Researcher: The target is the ParE toxin of the Actinomycetes type II toxin-antitoxin system parDE.

Target sequence: MYDVTTDQQAHAQLDALPAEALGYLAEARAVLEVAPWNGEPINTGYPDAPVRTLLFGAHGEGMVVYLILEDRRQVDLLKILWLS

Starting nanobody: EVQLVESGGGLVQPGGSLRLSCAASGRTDNIFNKAWYRQAPGKGRELVAGIFMNGLLKYADSVKGRFTISRDNAKNTLYLQMNSLRPEDTAVYYCVALSFEGRGGDEHNIEVDVYWGQGTLVTVSS

Predicted starting complex, target first:
Amino acid sequence: MYDVTTDQQAHAQLDALPAEALGYLAEARAVLEVAPWNGEPINTGYPDAPVRTLLFGAHGEGMVVYLILEDRRQVDLLKILWLS
Amino acid sequence: EVQLVESGGGLVQPGGSLRLSCAASGRTDNIFNKAWYRQAPGKGRELVAGIFMNGLLKYADSVKGRFTISRDNAKNTLYLQMNSLRPEDTAVYYCVALSFEGRGGDEHNIEVDVYWGQGTLVTVSS
Repeated sequence: MYDVTTDQQAHAQLDALPAEALGYLAEARAVLEVAPWNGEPINTGYPDAPVRTLLFGAHGEGMVVYLILEDRRQVDLLKILWLS
Repeated sequence: EVQLVESGGGLVQPGGSLRLSCAASGRTDNIFNKAWYRQAPGKGRELVAGIFMNGLLKYADSVKGRFTISRDNAKNTLYLQMNSLRPEDTAVYYCVALSFEGRGGDEHNIEVDVYWGQGTLVTVSS
């Protein structure tokens, strides 16, 4: 399993999330612990790129942008967007 | 900087069709995702349909088979074809674009910006 961490740049975004979004983010975090490579690459010209995105929320309200550090088995959350 | 302008909203009877357009201007070469969101009165915004630059499409379950997202890259325009409209589709429809910028050789130095249009009202009513 991958260790999921939050980069300093995402702390304010995480702190600003409403309670319902935190629940959906926890579900997304669980997916990232198991299968982080299933997210969509942010740069589609490099489909193997380690910066990826994942939608969350019951109605696609959220997006997390993250970096996979494969050699450390770590996922670092870079941006957390709640588009509701 | 990106500017988005929606058009094509209006009043339509149940079962009718509308086509929404979203014209983009400014810097568009670093957009990785474009989408339509909608907000019904008294509710939050929800994703309707989205397109990634690799062509991957995503639709809300409530609109699958009825709505089609598409783009014309030559015109920098995103479309939403809405068929078999229902009263529950009544909402303000927003175009959104997500951009990214990487800096230096450090992969965690990513900027992501979100751009919204002003919205276009769709009313489905007898």

Modeller: Every structure and every effect on binding here is computed, reflecting how a predictive model judges the interface, and none is measured.

Researcher: Numbering each chain sequentially, what happens with binder Met53 to Tyr and His108 to Ile?

Modeller: This variant underperforms the start in silico by a wide margin. In CDR2, Tyr53 extends methionine's contact with target Thr44 to Pro41 and Asn43. In CDR3, Ile108 keeps the backbone hydrogen bond to target Gln9 and the contact with Leu67, while binder Glu107 leaves target Pro50. These shifts hardly explain so large a drop. The start remains the parent sequence, the best design so far.

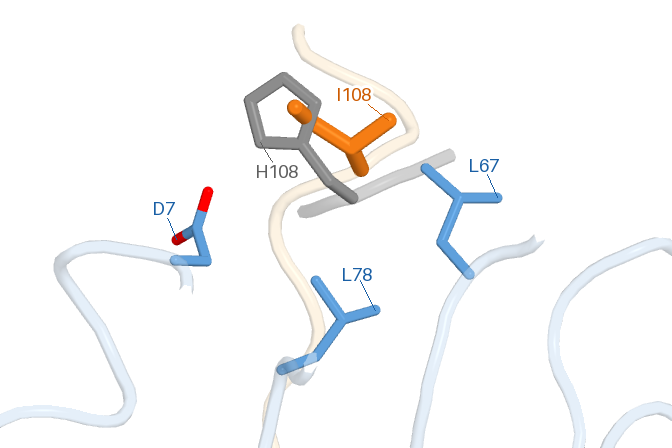
Binder His108 to Ile, with the old side chain gray, the new one orange, and target Asp7, Leu67 and Leu78 blue. Dashes in these pictures mark polar contacts in a single prediction; the discussion ignores those that don't recur across predictions.

Researcher: What about Leu98 to Phe with Val112 to Trp?

Modeller: It underperforms heavily in silico. In the parent sequence, these CDR3 residues rest against target Met63 and Lys79, respectively. The variant cannot be placed reliably, so crowding by the larger rings is only an inference.

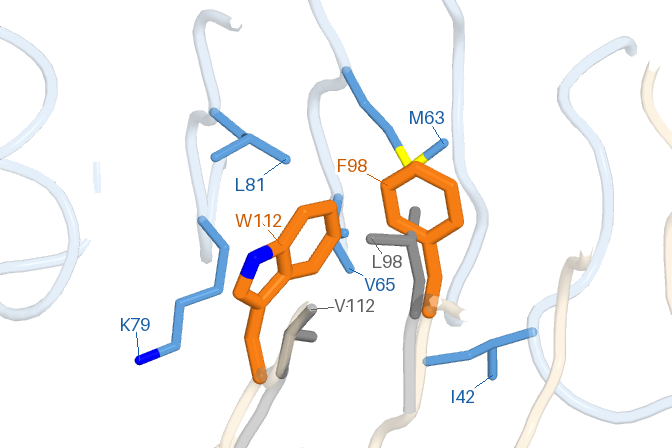
Binder Leu98 to Phe and Val112 to Trp, with target Met63, Val65, Lys79 and Leu81.

Researcher: And Phe32 to Arg with Glu107 to Asp?

Modeller: The pair greatly underperforms in silico, leaving the binding geometry uncertain. Phe32 in CDR1 normally meets target Ile42 and Met63, and Glu107 in CDR3 lies against target Pro50 and Leu67. Arginine would bring charge to a nonpolar patch and aspartate has less reach, so either could contribute.

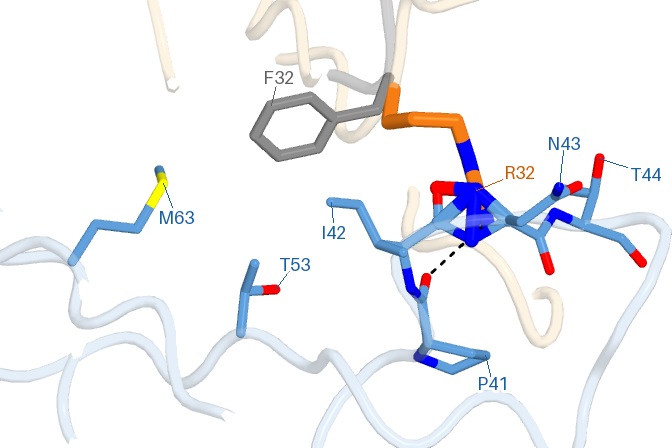
Binder Phe32 to Arg, with target Ile42, Thr53 and Met63.

Researcher: How does Phe52 to Leu with Leu98 to Ile fare?

Modeller: In silico it underperforms by a long way. Phe52 in CDR2 originally touches target Glu40, and Leu98 touches target Met63, but the new contacts are unresolved. Both substitutions stay hydrophobic, suggesting that shape matters at one or both sites.

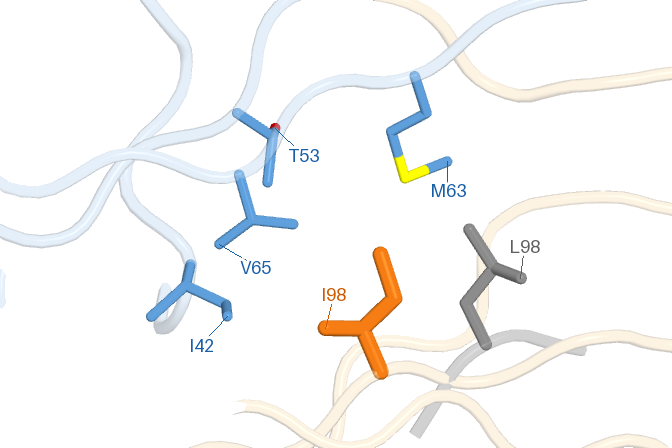
Binder Leu98 to Ile, with target Ile42, Met63 and Val65.

Researcher: What of Met53 to Tyr with Asn54 to Gln?

Modeller: This strongly underperforms in silico. Both original residues sit against target Thr44, and no dependable complex emerges once they change. Added bulk may fit poorly beside that target loop, though neither substitution is isolated.

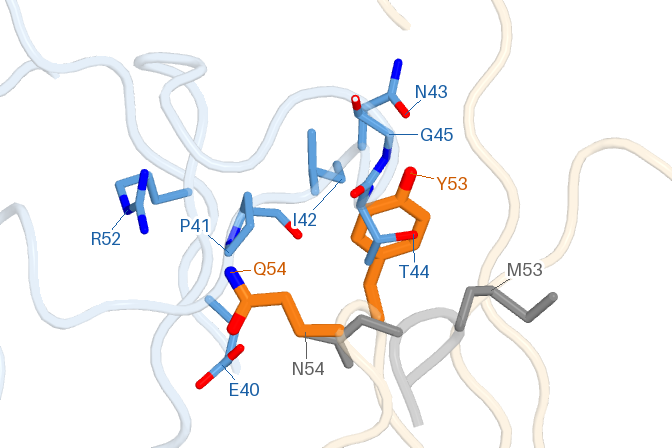
Binder Met53 to Tyr and Asn54 to Gln, overlaid on the parent sequence's pose near target Glu40, Pro41 and Thr44.

Researcher: And Val112 to Tyr alone?

Modeller: That variant underperforms sharply in silico. Valine lies against Lys79 on a target strand, whereas tyrosine leaves the binder without a trustworthy placement. Together with the earlier tryptophan variant, this suggests the site suits a compact side chain.

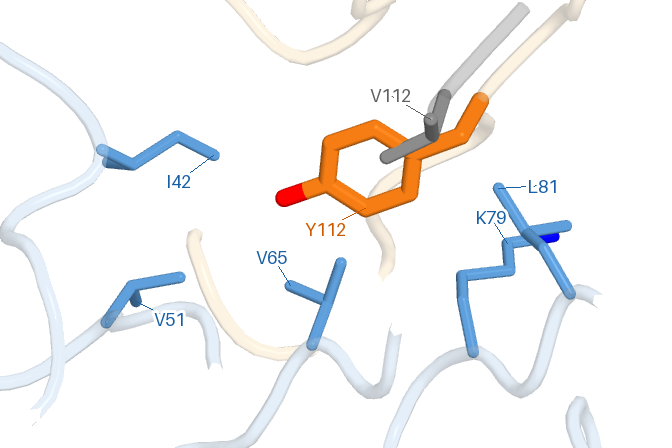
Binder Val112 to Tyr, with target Val65, Lys79 and Leu81.

Researcher: What does His108 to Arg do?

Modeller: It outperforms the parent sequence in silico and takes its place. Arginine preserves histidine's backbone hydrogen bond to target Gln9 and contact with Leu67, then adds salt bridges to target Asp7 and Asp76 and a contact with Leu78. The likely benefit is a long side chain that crosses nonpolar surface to deliver positive charge to an acidic pair.

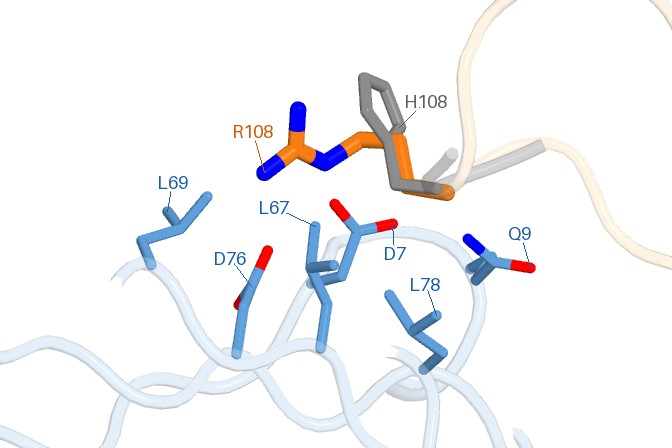
Binder His108 to Arg, with target Asp7, Gln9, Leu67, Asp76 and Leu78.

Researcher: On that background, what about Lys58 to Arg with Leu98 to Ile?

Modeller: It underperforms severely in silico. Either residue at CDR2 position 58 touches target Leu55, but Ile98 only grazes target Met63 and Leu83, where leucine sat against Met63. Binder Phe32 loses target Ile42 and Met63, and binder Phe100 trades target Asn43 for Met63. Despite some new CDR2 contacts, branching nearer the backbone at 98 may unsettle this hydrophobic cluster, although Arg58 could share the blame.

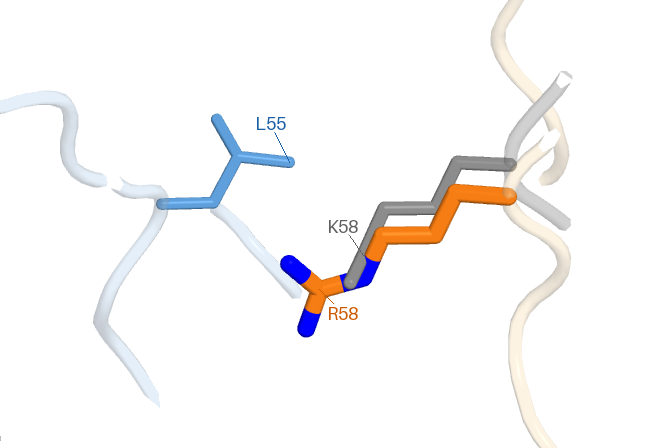
Binder Lys58 to Arg, with target Leu55.

Researcher: And Asn54 to Tyr with Val114 to Met?

Modeller: The combination greatly underperforms in silico. Asn54 ordinarily meets target Thr44, and Val114 in CDR3 meets target Leu83. Both replacements are larger and might crowd those sites, but the predicted complex is too uncertain to show it.

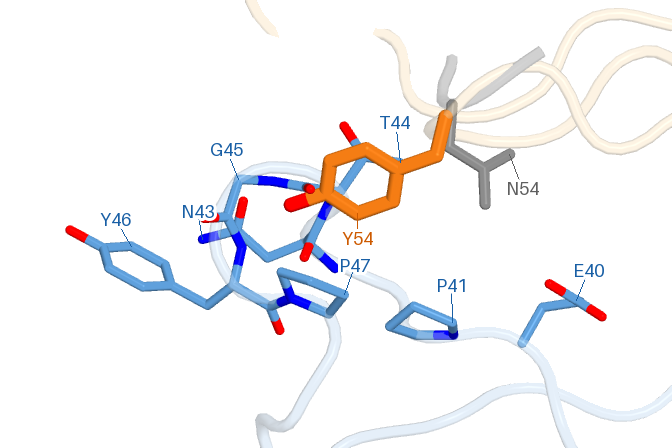
Binder Asn54 to Tyr, overlaid on the parent sequence's pose near target Glu40, Pro41 and Thr44.

Researcher: How about Phe32 to Leu with Ile110 to Thr?

Modeller: It underperforms by a large margin in silico, with no reliable arrangement of the chains. Phe32 covers target Ile42 and Met63, while Ile110 in CDR3 touches target Leu78 and Lys79 and makes a backbone hydrogen bond to the latter. Losing a ring and introducing a hydroxyl plausibly removes useful nonpolar surface.

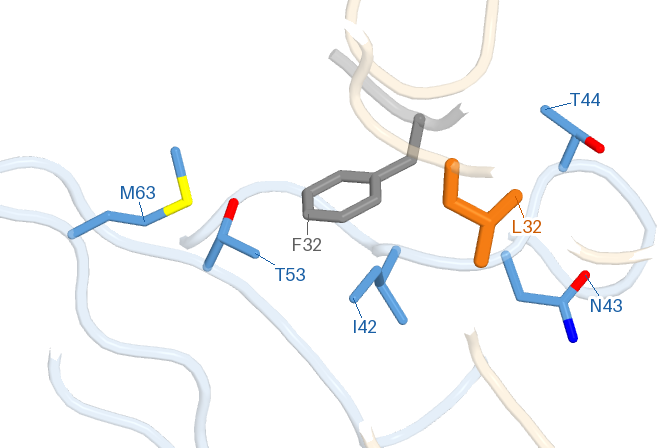
Binder Phe32 to Leu, with target Ile42, Thr53 and Met63.

Researcher: What happens with Met53 to Ile and Phe100 to Tyr?

Modeller: This variant outperforms in silico, and both substitutions carry forward. Ile53 retains the contact with target Thr44. Tyr100 in CDR3 keeps target Ile42 but loses Asn43, and binder Phe52 gains target Leu55. The less flexible isoleucine might steady CDR2, but the contacts do not clearly explain the gain or assign credit.

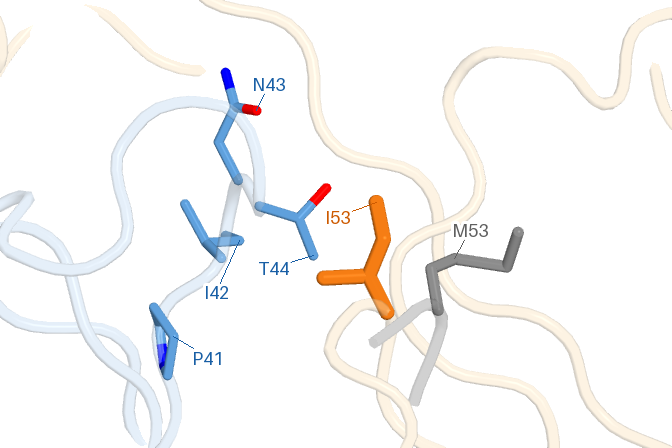
Binder Met53 to Ile, with target Pro41, Ile42, Asn43 and Thr44.

Researcher: And Phe52 to Val with Val112 to Lys?

Modeller: In silico, that heavily underperforms, and its contacts cannot be trusted. Phe52 spans target Glu40, Leu55 and Met63 in the parent sequence, probably more than valine can cover. Lys112 would also put positive charge where valine touches the positive target Lys79.

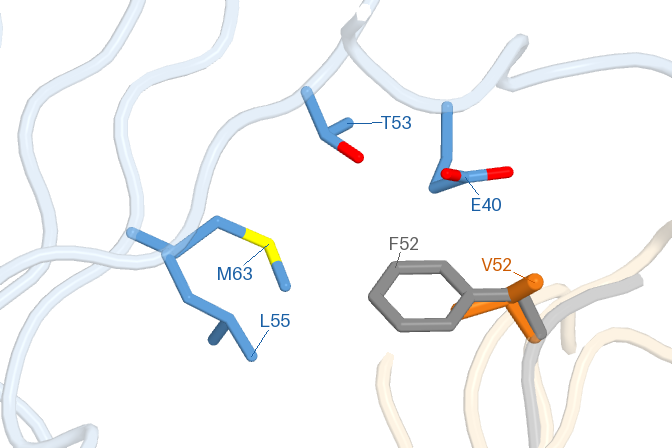
Binder Phe52 to Val, overlaid on the parent sequence's pose near target Glu40, Leu55 and Met63.

Researcher: What about Asn33 to Phe with Gly102 to Phe?

Modeller: The pair outperforms in silico and joins the parent sequence. Asn33 in CDR1 only brushes target Met63, whereas Phe33 settles against both Leu55 and Met63. Gly102 in CDR3 has no lasting contact, but Phe102 reaches target Val51. Covering these hydrophobic strand residues seems to outweigh binder Phe52 losing target Met63 and binder Ile110 losing its packing against target Lys79. Either ring, or both, could be responsible.

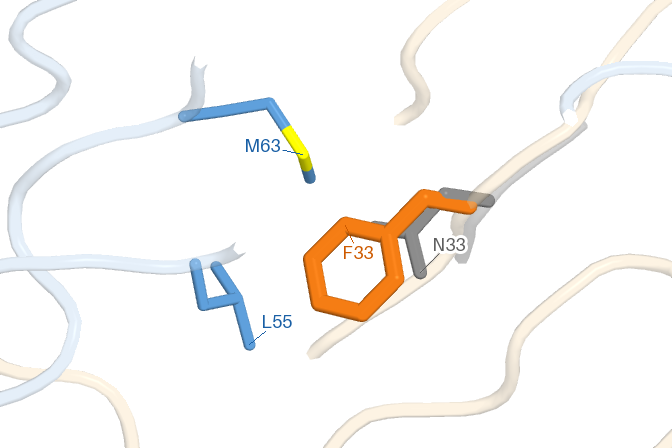
Binder Asn33 to Phe, with target Leu55 and Met63.

Researcher: How does Phe52 to Arg with Arg108 to Thr compare?

Modeller: It underperforms steeply in silico. Binder Arg52 keeps target Glu40 but exchanges the Leu55 contact for a hydrogen bond to Thr53. Thr108 retains the backbone bond to target Gln9 and touches Leu67, yet the salt bridges to Asp7 and Asp76 disappear. Their loss probably matters, given the earlier gain from Arg108 alone.

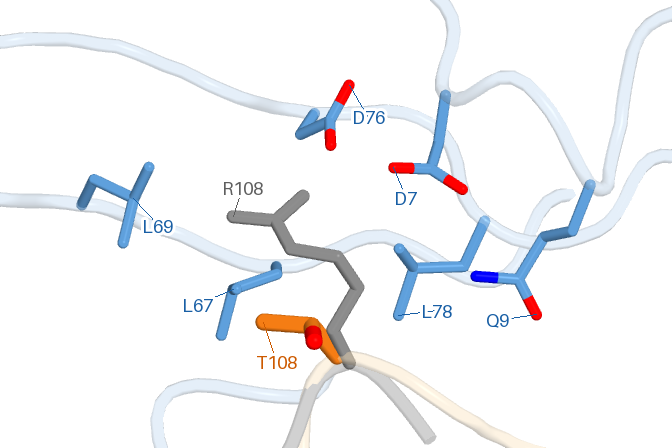
Binder Arg108 to Thr, with target Asp7, Gln9, Leu67 and Asp76.

Researcher: And Tyr100 to Ile with Glu107 to Leu?

Modeller: It roughly matches the parent sequence in silico, and neither substitution is kept. Ile100 holds target Ile42 but drops Asn43, while Leu107 holds target Pro50 and adds Leu67. Binder Ile110 regains packing against target Lys79 but loses its backbone bond there. The gains and losses may simply cancel.

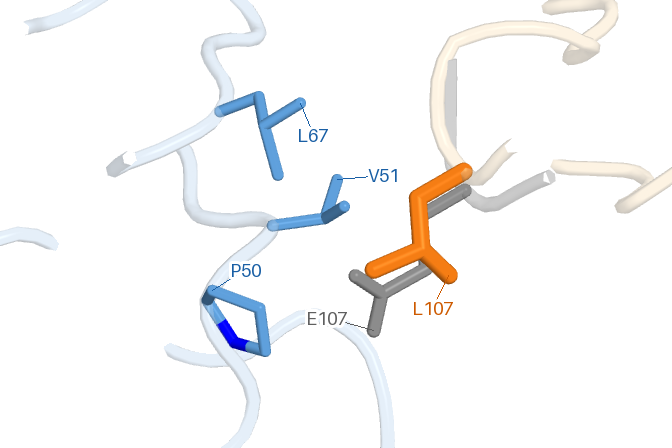
Binder Glu107 to Leu, with target Pro50, Val51 and Leu67.

Researcher: What of Phe52 to Arg with Asn54 to Arg?

Modeller: That variant underperforms in silico. Binder Arg52 again gives up target Leu55 for a hydrogen bond to Thr53. Arg54 still touches target Pro41, but loses asparagine's hydrogen bond to Glu40 and approaches the target's own Arg52. Charge repulsion and reduced hydrophobic cover are both plausible costs.

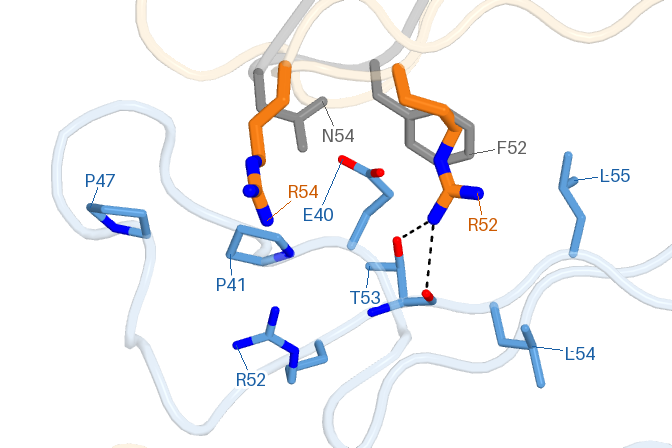
Binder Phe52 to Arg and Asn54 to Arg, with target Glu40, Pro41, Arg52, Thr53 and Leu55.

Researcher: And Phe32 to Ile with Leu98 to Asn?

Modeller: It underperforms by a wide margin in silico. Ile32 keeps target Ile42 but loses Thr53, and Asn98 sets a polar amide against target Met63 in place of leucine, probably a poor match. Framework residues Arg45 and Glu46 lose hydrogen bonds to target Ser84 and His59, and binder Arg108 nears the like-charged target Arg72. A new salt bridge from binder Glu111 to target Lys79 apparently cannot compensate.

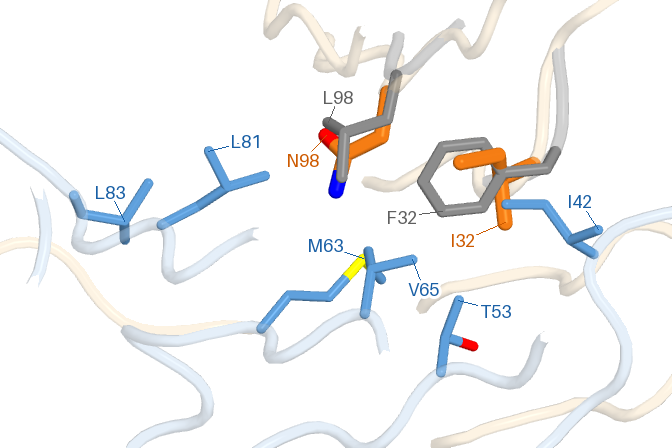
Binder Phe32 to Ile and Leu98 to Asn, with target Ile42, Thr53 and Met63.

Researcher: Which design is best overall?

Modeller: The one carrying Asn33 to Phe, Met53 to Ile, Phe100 to Tyr, Gly102 to Phe and His108 to Arg. It far outperforms the start in silico, with a confidently predicted interface.

Its sequence: EVQLVESGGGLVQPGGSLRLSCAASGRTDNIFFKAWYRQAPGKGRELVAGIFINGLLKYADSVKGRFTISRDNAKNTLYLQMNSLRPEDTAVYYCVALSYEFRGGDERNIEVDVYWGQGTLVTVSS

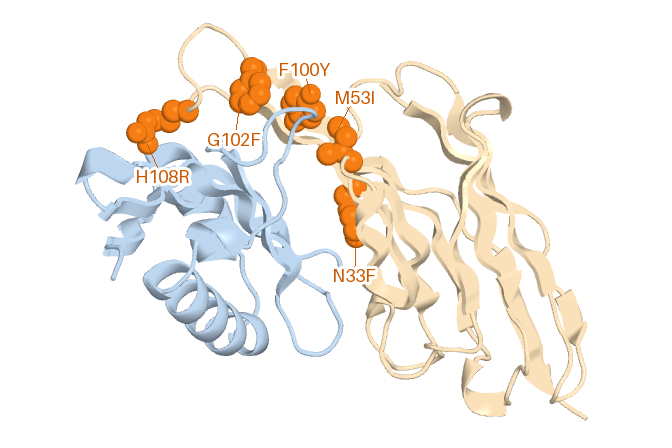
The whole final complex, with the target pale blue, the binder pale orange and side chains that differ from the start as orange spheres.

Researcher: What does this target want from a binder?

Modeller: The predictions favor arginine at binder position 108, paired with target Asp7 and Asp76, the only gain traced to a single substitution. They also favor broad hydrophobic cover, with binder Phe32, Phe33, Phe52, Leu98 and Phe102 lying over target Ile42, Val51, Leu55 and Met63. Compact nonpolar residues, binder Ile110, Val112 and Val114, suit target Leu78, Lys79 and Leu83.

Around that core, binder Ile53 and the small, polar Asn54 fit the target loop from Glu40 to Thr44, while framework Tyr37, Arg45, Glu46 and Leu47 supply hydrogen bonds to target His59, Gly60 and Ser84. Binder positions 100 and 107 appear more tolerant, accepting isoleucine and leucine together.

The predictions argue against a bulky ring at binder position 112. Less certainly, because the substitutions come in pairs, they disfavor losing the rings at 32 or 52, replacing Leu98, enlarging Asn54, making 110 polar, or placing positive charge beside target Arg52 or Lys79.